# An antibody interface on a DUF4242 protein

The target is a DUF4242 domain-containing protein from Alphaproteobacteria, and the sequence used here may cover just one domain.

Target sequence: MGEGSEMKHFMCTHSYLSGDAKENVVNELRESTDRDFFEFYQSDKARVLQHWAGKDEFFFCHWEAESADDIHELLSKAGADDVIITLANEMQRYITSHNIEDKKLVIPEDE

The binder is an antibody Fv, made of heavy-chain (HC) and light-chain (LC) variable domains.

Starting design: VH: QVQLQQSGTELVMPGASVKMSCKASGYSFFNPPWHWVKQRPGQGLEWIGSIDLHRDLISHNEKFKGKATLTVDESSSTAYMQLSSLTSEDSAVYFCSRPRGVSPAMGYWGQGTSVTVSS VL: DIVLTQSPAILSVSPGERVSFSCRASQNIGDYLHWYQQRTNESPRLIIKYASLLASGIPSRFSGSGSGTDFTLSINSVESEDIADYYCQQSYSDVRTFGGGTKLELK

This is the structural model for those sequences.
Amino acid sequence: MGEGSEMKHFMCTHSYLSGDAKENVVNELRESTDRDFFEFYQSDKARVLQHWAGKDEFFFCHWEAESADDIHELLSKAGADDVIITLANEMQRYITSHNIEDKKLVIPEDE
Amino acid sequence: QVQLQQSGTELVMPGASVKMSCKASGYSFFNPPWHWVKQRPGQGLEWIGSIDLHRDLISHNEKFKGKATLTVDESSSTAYMQLSSLTSEDSAVYFCSRPRGVSPAMGYWGQGTSVTVSS
Amino acid sequence: DIVLTQSPAILSVSPGERVSFSCRASQNIGDYLHWYQQRTNESPRLIIKYASLLASGIPSRFSGSGSGTDFTLSINSVESEDIADYYCQQSYSDVRTFGGGTKLELK
């Protein structure tokens, strides 16, 4: 939707609060699909576009949102604050090899 | 492992109200919706409604608007359903259910609460 | 509301037979269709999600197919433990609905 406000892009670092928190999340996700994940983590003002998780006690998501506060609100309502801490860093350049548009690179300092 | 423990059997008079509970254990970090389902003796499953705190959304089967009131106490991980103005048609087993993880499918089910409305 | 029509109401089979359950939606719901099993005096149990994805712990003799309006659940070799009622349910709308159910019984 994005009506009345432009969407911004954030790289979020999500760190598990503890090993027990991670174990609980992982066990519940064993039954979930990528569709489940992306359909769950969305609202009128924020949604996950990419999710990157390894074996460490943290993982990363690329979010599209009107503000960082909208990301934190969605995660809080989804119960995430009991299991992760999130650091949201706004990014002005976000490009992928899977959707090349032949546009000049955005320079963050010009924004 | 997630478990949903429902409150016990209710025997109630016509016209009364009943409030039943569904307590979740081991289920604290995705905050999936709570669903309620009715099943009369020998009959099929009938979805009553859901409360989704993630989206601040309560949804009802139109048939149960005004009949069923859904609430959640997040501090105790307990959902409640109150049925009002009970009639014999309300005699049934009532299940609570929640998705597993972030899936929309109802992966966890309580044991059911039996309600009998005496005539 | 999205109406799910299950047919037949009762399937009578012998152990080892292949059986199929039908669920038809009143509108296109993509593959947002899930199947549940309920044995006598038990709570329902999820067996298939998104029309075709087998739930964890469910035997591989169960399978599902379909999209849009027509969906099928199949058991390729019925076992006695499969005797139960089977329900389809859609999650396309926030207002969920169940089908009327199909009872699987022994001949």
């Amino acid at each position: 939707m994005g009506e009345g406000s432009e969407m911004k892009h954030f790289m979020c670092t999500h760190s598990y609060l503890s090993g027990d928190a991670k174990e609980n999340v992982v066990n519940e996700l064993r039954e979930s699909t990528d569709r489940d994940f992306f359909e769950f983590y969305q609202s009128d003002k924020a949604r996950v576009l990419q999710h990157w998780a390894g074996k460490d006690e943290f993982f990363f998501c690329h979010w599209e949102a009107e503000s960082a506060d909208d990301i934190h609100e969605l995660l809080s309502k989804a119960g995430a604050d009991d299991v992760i801490i999130t650091l949201a860093n706004e990014m002005q350049r976000y490009i992928t090899s899977h959707n090349i548009e032949d546009k000049k690179l955005v320079i963050p300092e010009d924004e | 492992q997630v478990q949903l423990q429902q409150s016990g059997t209710e025997l109630v008079m016509p016209g009364a109200s009943v409030k039943m509970s569904c307590k979740a254990s081991g289920y604290s970090f995705f905050n999936p919706p709570w669903h309620w389902v009715k099943q009369r003796p020998g009959q099929g499953l009938e979805w009553i409604g859901s409360i989704d705190l993630h989206r601040d959304l309560i949804s009802h089967n139109e048939k149960f608007k005004g009949k069923a009131t859904l609430t959640v106490d997040e501090s105790s991980s307990t959902a409640y359903m109150q049925l009002s103005s009970l009639t014999s048609e309300d005699s049934a087993v009532y299940f609570c259910s929640r998705p597993r993880g972030v899936s929309p499918a109802m992966g966890y089910w309580g044991q059911g609460t039996s309600v009998t409305v005496s005539s | 509301d999205i109406v799910l029509t299950q047919s037949p109401a009762i399937l009578s089979v012998s152990p080892g037979e292949r059986v199929s359950f039908s669920c038809r939606a009143s509108q296109n719901i993509g593959d947002y269709l899930h199947w549940y099993q309920q044995r006598t005096n038990e709570s329902p149990r999820l067996i298939i999600k998104y029309a075709s994805l087998l739930a964890s712990g469910i035997p591989s003799r169960f399978s599902g197919s379909g999209s849009g309006t027509d969906f099928t659940l199949s058991i390729n070799s019925v076992e006695s433990e499969d005797i139960a009622d089977y329900y389809c349910q859609q999650s396309y709308s926030d207002v969920r609905t169940f089908g009327g159910g199909t009872k699987l019984e022994l001949k």

The site is largely helical. It includes a stretch from N24 to Y41, rich in acidic residues, and a second from L74 to V83. Binder residues always carry HC or LC, and unprefixed residues belong to the target. Numbering runs sequentially along each chain and follows no antibody scheme.

Nothing here has been tested at the bench: all structures and effects on binding are model predictions. Each candidate makes one substitution in the incumbent, the best design so far, and is compared with it.

## CDR-H3 and CDR-H1

HC V102→H, in CDR-H3, is computed to be favorable. The valine rests against D36 and F40. Histidine keeps those contacts, packs against Y41, and hydrogen-bonds to S32 and Y41, while its backbone also bonds to S32. The longer side chain probably fills this spot better. Although LC K49 and LC S56 lose hydrogen bonds to E31, this candidate becomes the incumbent.

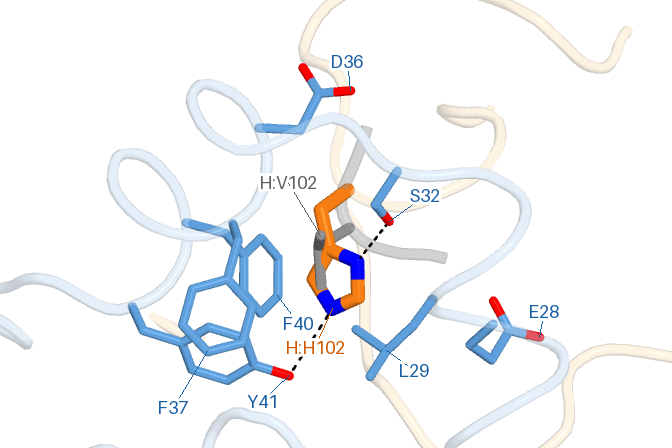
HC V102→H beside target S32, D36, F40 and Y41, with the old side chain gray, the new one orange and target residues blue. These views use one predicted model apiece and draw its polar contacts as dashes; a bond that most other predictions lack is treated as absent in the text.

HC S28→G, in CDR-H1, is predicted to be harmless but no improvement. The serine's contact with N24 gives way to a backbone hydrogen bond with E28, and HC F29 gains one with N24. The exchange appears even, and the serine stays.

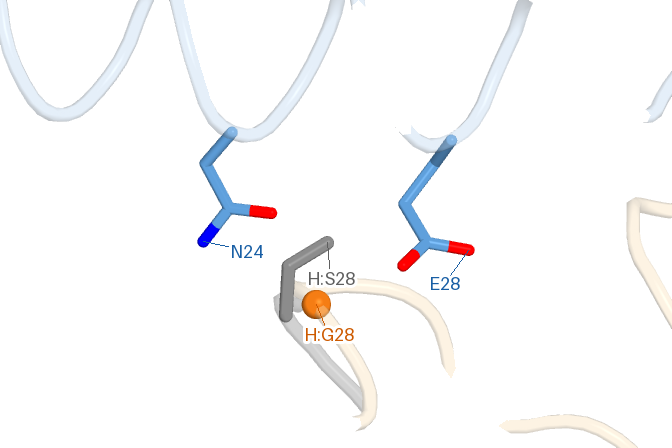
HC S28→G with target N24 and E28.

Next door, HC F29→R is expected to hurt. Phenylalanine lies against N24, V25, E28 and V83, whereas arginine touches only D82. A positive charge might seem suited to an acidic target, but it forms no salt bridge here and apparently cannot replace a ring nestled against valines. The incumbent stands.

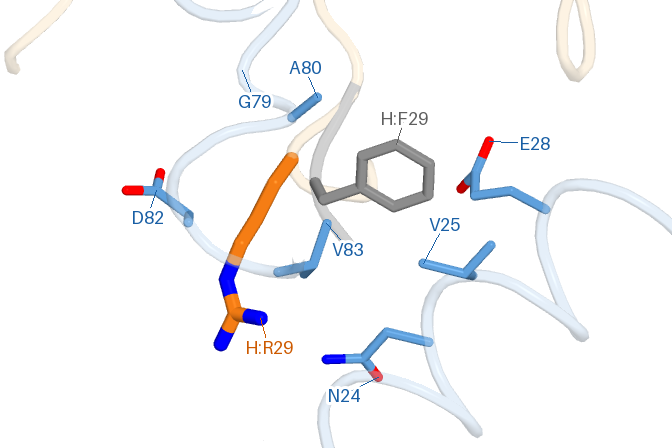
HC F29→R with target N24, V25, E28, D82 and V83.

The candidate with HC P104→H, in CDR-H3, scores below the incumbent and is dropped. Proline only grazes D36, while histidine hydrogen-bonds to E39, and LC K49 regains its bond to the E31 backbone. These gains do not explain the result. Proline restricts backbone motion, so it may be helping to hold the loop's shape.

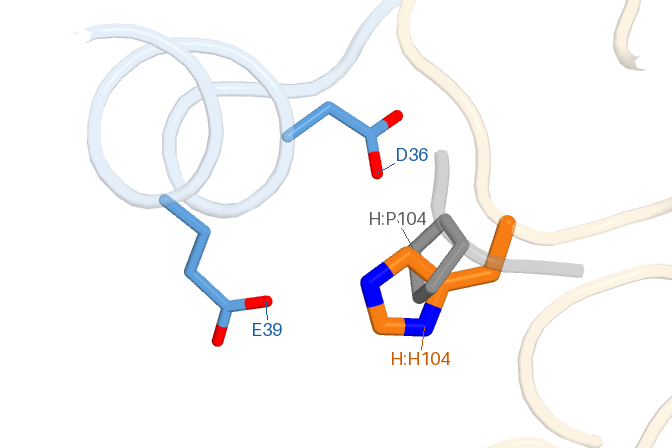
HC P104→H with target D36 and E39.

HC M102 in place of histidine, the substitution HC H102→M, scores level with the incumbent. Methionine gives up the side-chain hydrogen bonds but keeps the backbone bond to S32, and it packs against S32, D36, F37, F40 and Y41. Broader packing seems able to stand in for the polar contacts. Histidine is retained.

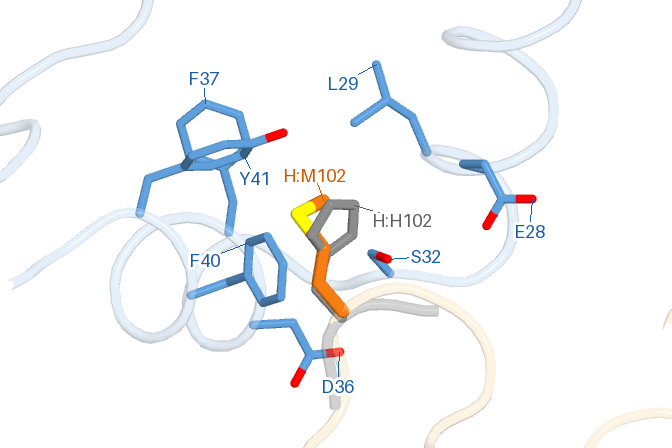
HC H102→M with target S32, D36, F37, F40 and Y41.

## The edge at K77 and A78

In CDR-H1, HC N31→V is computed to be neutral and is not carried forward. Asparagine hydrogen-bonds to the K77 backbone. Valine cannot, but it packs against A78 and preserves the backbone-to-backbone bond with that residue. That main-chain link, available to either amino acid, may be what matters here.

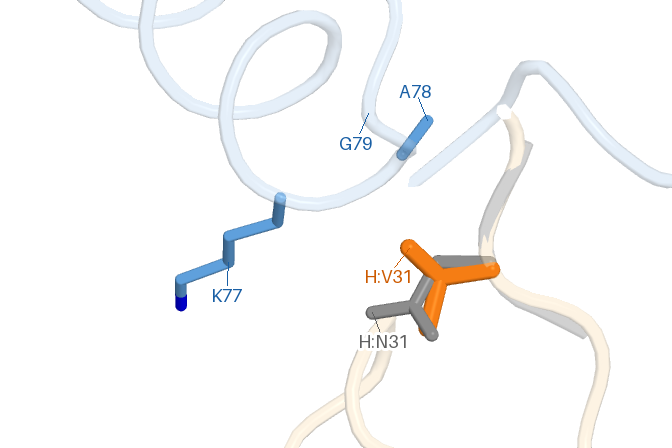
HC N31→V with target K77, A78 and G79.

HC D56→E, in CDR-H2, is expected neither to help nor to hurt. Both acids form a salt bridge with K77. Glutamate adds packing against that lysine and avoids the aspartate's close approach to the like-charged E73, without a net benefit. The flexible lysine can presumably accommodate either length, and aspartate remains.

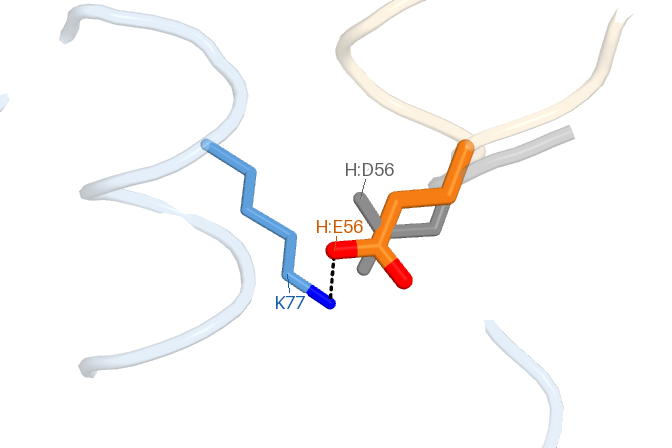
HC D56→E with target K77.

## Around E28 and E31

With HC F30→V, in CDR-H1, the design is expected to be a stronger binder. Both side chains pack against E28 and F40, so the difference shows up elsewhere. HC Y27 takes over from HC S28 in touching N24, HC F29 reaches A80, and HC H54 meets K77. A smaller hydrophobic residue plausibly lets its neighbors settle against the target. This is the new incumbent.

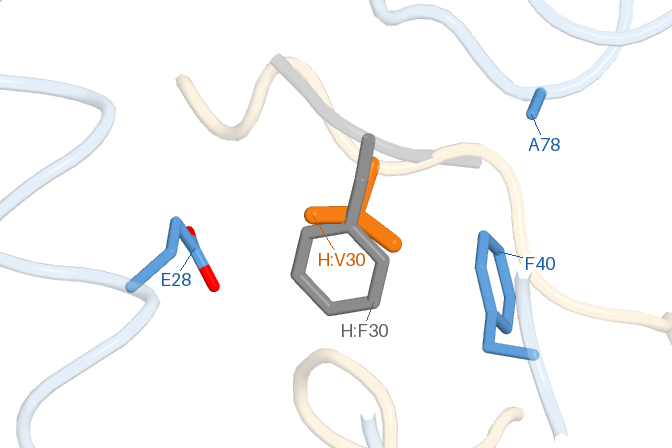
HC F30→V with target E28, F40 and A78.

Tried in this new background, HC S28→G again scores about the same as the incumbent. Serine now hydrogen-bonds to E28, and glycine does so through its backbone. HC F29 gains a backbone bond to N24, while the new contacts of HC Y27 and HC H54 disappear. The serine side chain looks dispensable, but it is kept.

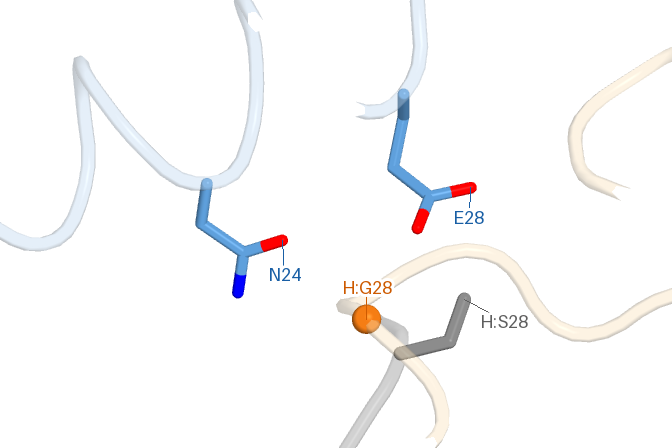
HC S28→G in the HC V30 background, with target N24 and E28.

The framework substitution LC K49→R is predicted to make no real difference. Lysine at this stage forms a salt bridge with D36 and a hydrogen bond to the E31 backbone, and arginine reproduces both. Either long, positive side chain seems adequate, so the incumbent is unchanged.

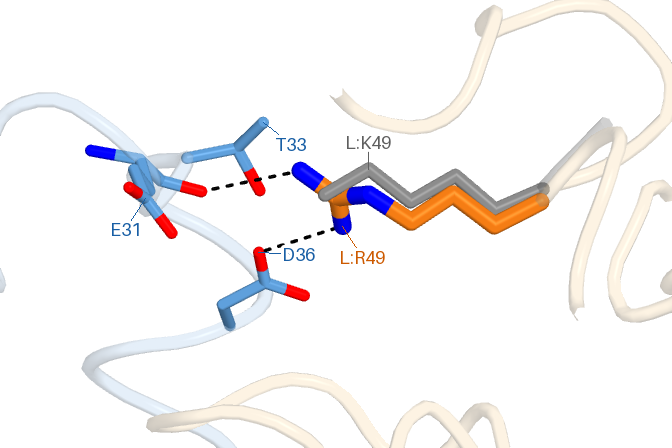
LC K49→R with target E31, T33 and D36.

Back in CDR-H1, HC F29→E is computed to be strongly unfavorable. Glutamate still touches V25, E28 and V83 and even makes hydrogen bonds to E28 and Y41. However, it loses the ring's contacts with N24 and A80 and brings a negative charge close to E28. Repulsion, together with the cost of placing a charge against valines, likely outweighs the new bonds. Phenylalanine stays.

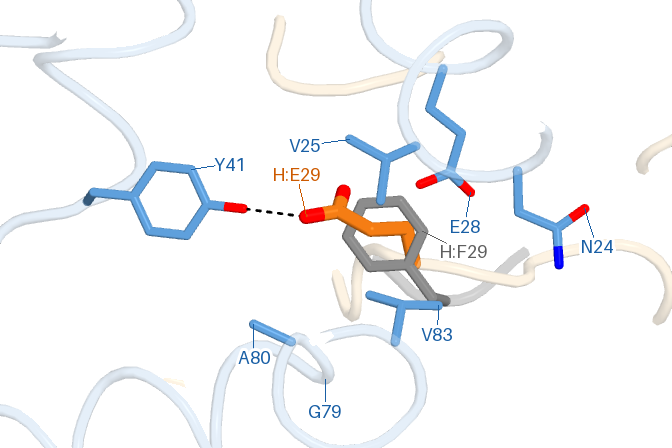
HC F29→E with target N24, V25, E28, Y41, A80 and V83.

The HC V30→D candidate scores far below the incumbent and is discarded. Aspartate packs against E28 and F40 as valine does, but its carboxylate sits near that of E28. The hydrogen bonds from HC S28 to E28 and from LC K49 to E31 also vanish. Since the two side chains are similar in size, charge is the likely cause.

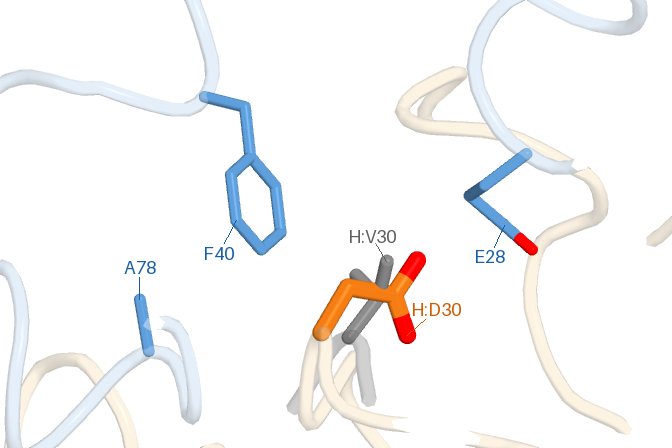
HC V30→D with target E28, F40 and A78.

## Around F40 and R35

HC H54→W, in CDR-H2, is predicted to be harmful. Both rings lie against F40, L74, K77 and A78. Tryptophan loses the histidine's hydrogen bond to the F40 backbone, although HC R55 picks one up. The contacts give no clear explanation; the larger ring may fit less comfortably while reaching nothing new. Histidine keeps its place.

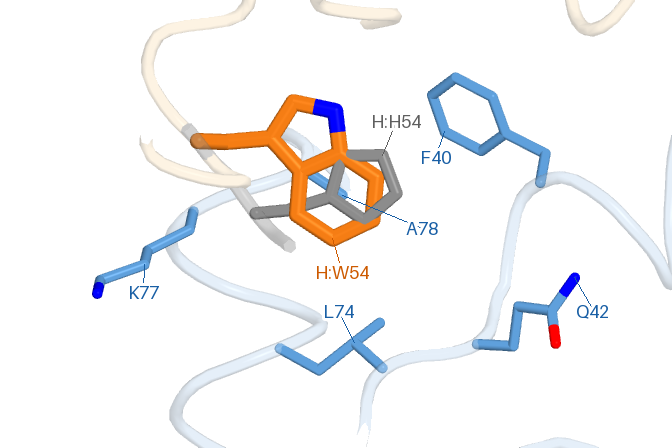
HC H54→W with target F40, L74, K77 and A78.

The reversion HC H102→V is expected to give a weaker binder and is not adopted. Valine touches L29, D36, F40 and Y41 and makes a backbone bond to S32, but the side-chain hydrogen bonds are gone. CDR-H1 also loses packing against N24 and F40. Since methionine manages without those bonds, valine's shorter reach is the more consistent explanation.

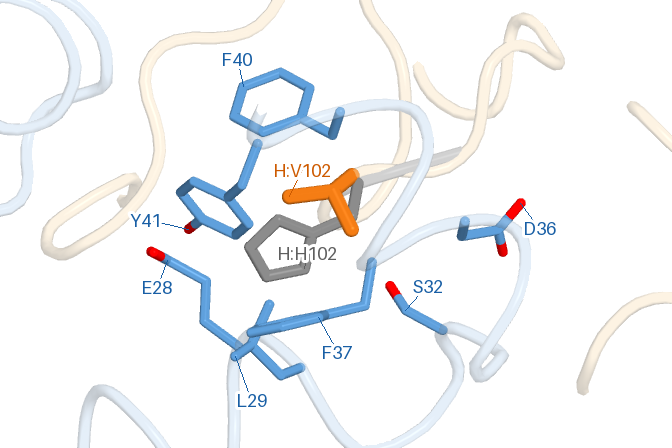
HC H102→V with target L29, S32, D36, F40 and Y41.

In CDR-L1, LC D31→L is computed to be unfavorable. Aspartate forms a salt bridge with R35, which leucine merely brushes. The bridge between HC R100 and E31 is lost too. An acid appears useful here, where it faces a positive partner, and the aspartate is kept.

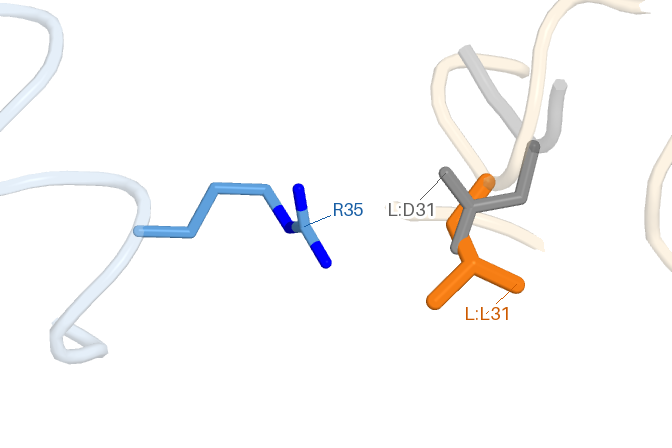
LC D31→L with target R35.

HC P32→N, in CDR-H1, is predicted to be helpful. Neither residue makes more than a glancing contact with F40, so any benefit is probably indirect. HC R100 gains packing against E31, and HC H102 adds packing and a backbone bond with S32, while HC H54 loses its bond to the F40 backbone. Removing the proline may let the loops settle differently. This candidate becomes the incumbent.

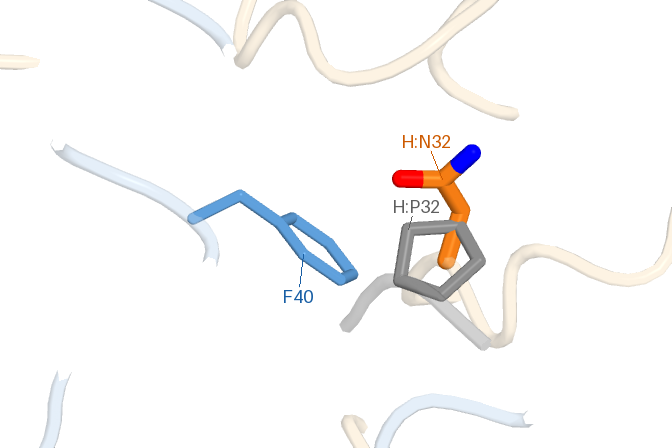
HC P32→N with target F40.

## The resulting design

The best design overall carries HC F30→V, HC P32→N and HC V102→H. It scores far above the starting design, and its interface is predicted with confidence.

Final design: VH: QVQLQQSGTELVMPGASVKMSCKASGYSFVNNPWHWVKQRPGQGLEWIGSIDLHRDLISHNEKFKGKATLTVDESSSTAYMQLSSLTSEDSAVYFCSRPRGHSPAMGYWGQGTSVTVSS VL: DIVLTQSPAILSVSPGERVSFSCRASQNIGDYLHWYQQRTNESPRLIIKYASLLASGIPSRFSGSGSGTDFTLSINSVESEDIADYYCQQSYSDVRTFGGGTKLELK

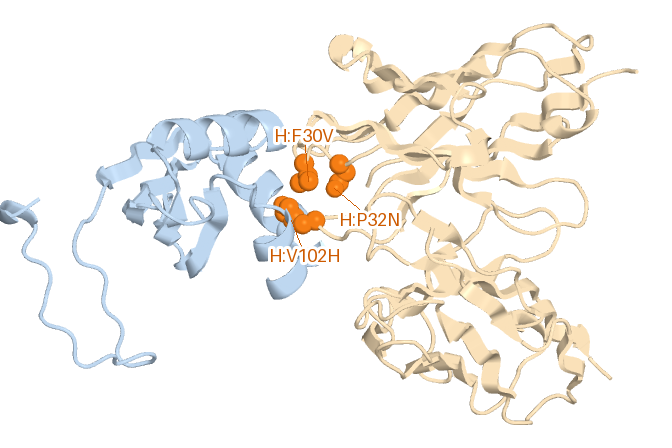
The whole final complex, with the target pale blue, the binder pale orange and side chains that differ from the start as orange spheres.

## What this target wants

The predictions favor hydrophobic side chains of particular sizes in CDR-H1: phenylalanine at HC 29, against V25, A80 and V83, and a compact valine at HC 30, against E28 and F40. HC 102 does best with a side chain that reaches well into the patch formed by S32, D36, F40 and Y41, whether histidine or methionine. At HC 54, histidine is preferred to tryptophan.

Matched charges surround these contacts. The modelled interface has an acid at LC 31 for R35, either acid at HC 56 for K77, and lysine or arginine at LC 49 for D36. HC R100 pairs with E31, and LC Y32 and LC Y50 hydrogen-bond to E39 and D36, though these binder positions are never varied. HC 28 and HC 31 tolerate the substitutions tried. Asparagine is favored over proline at HC 32, but proline over histidine at HC 104.

Above all, the predictions argue against acids at HC 29 and HC 30, close to E28. They also disfavor arginine at HC 29, valine at HC 102 and leucine at LC 31. An added hydrogen bond is no guarantee of a better prediction when packing, charge or loop shape suffers.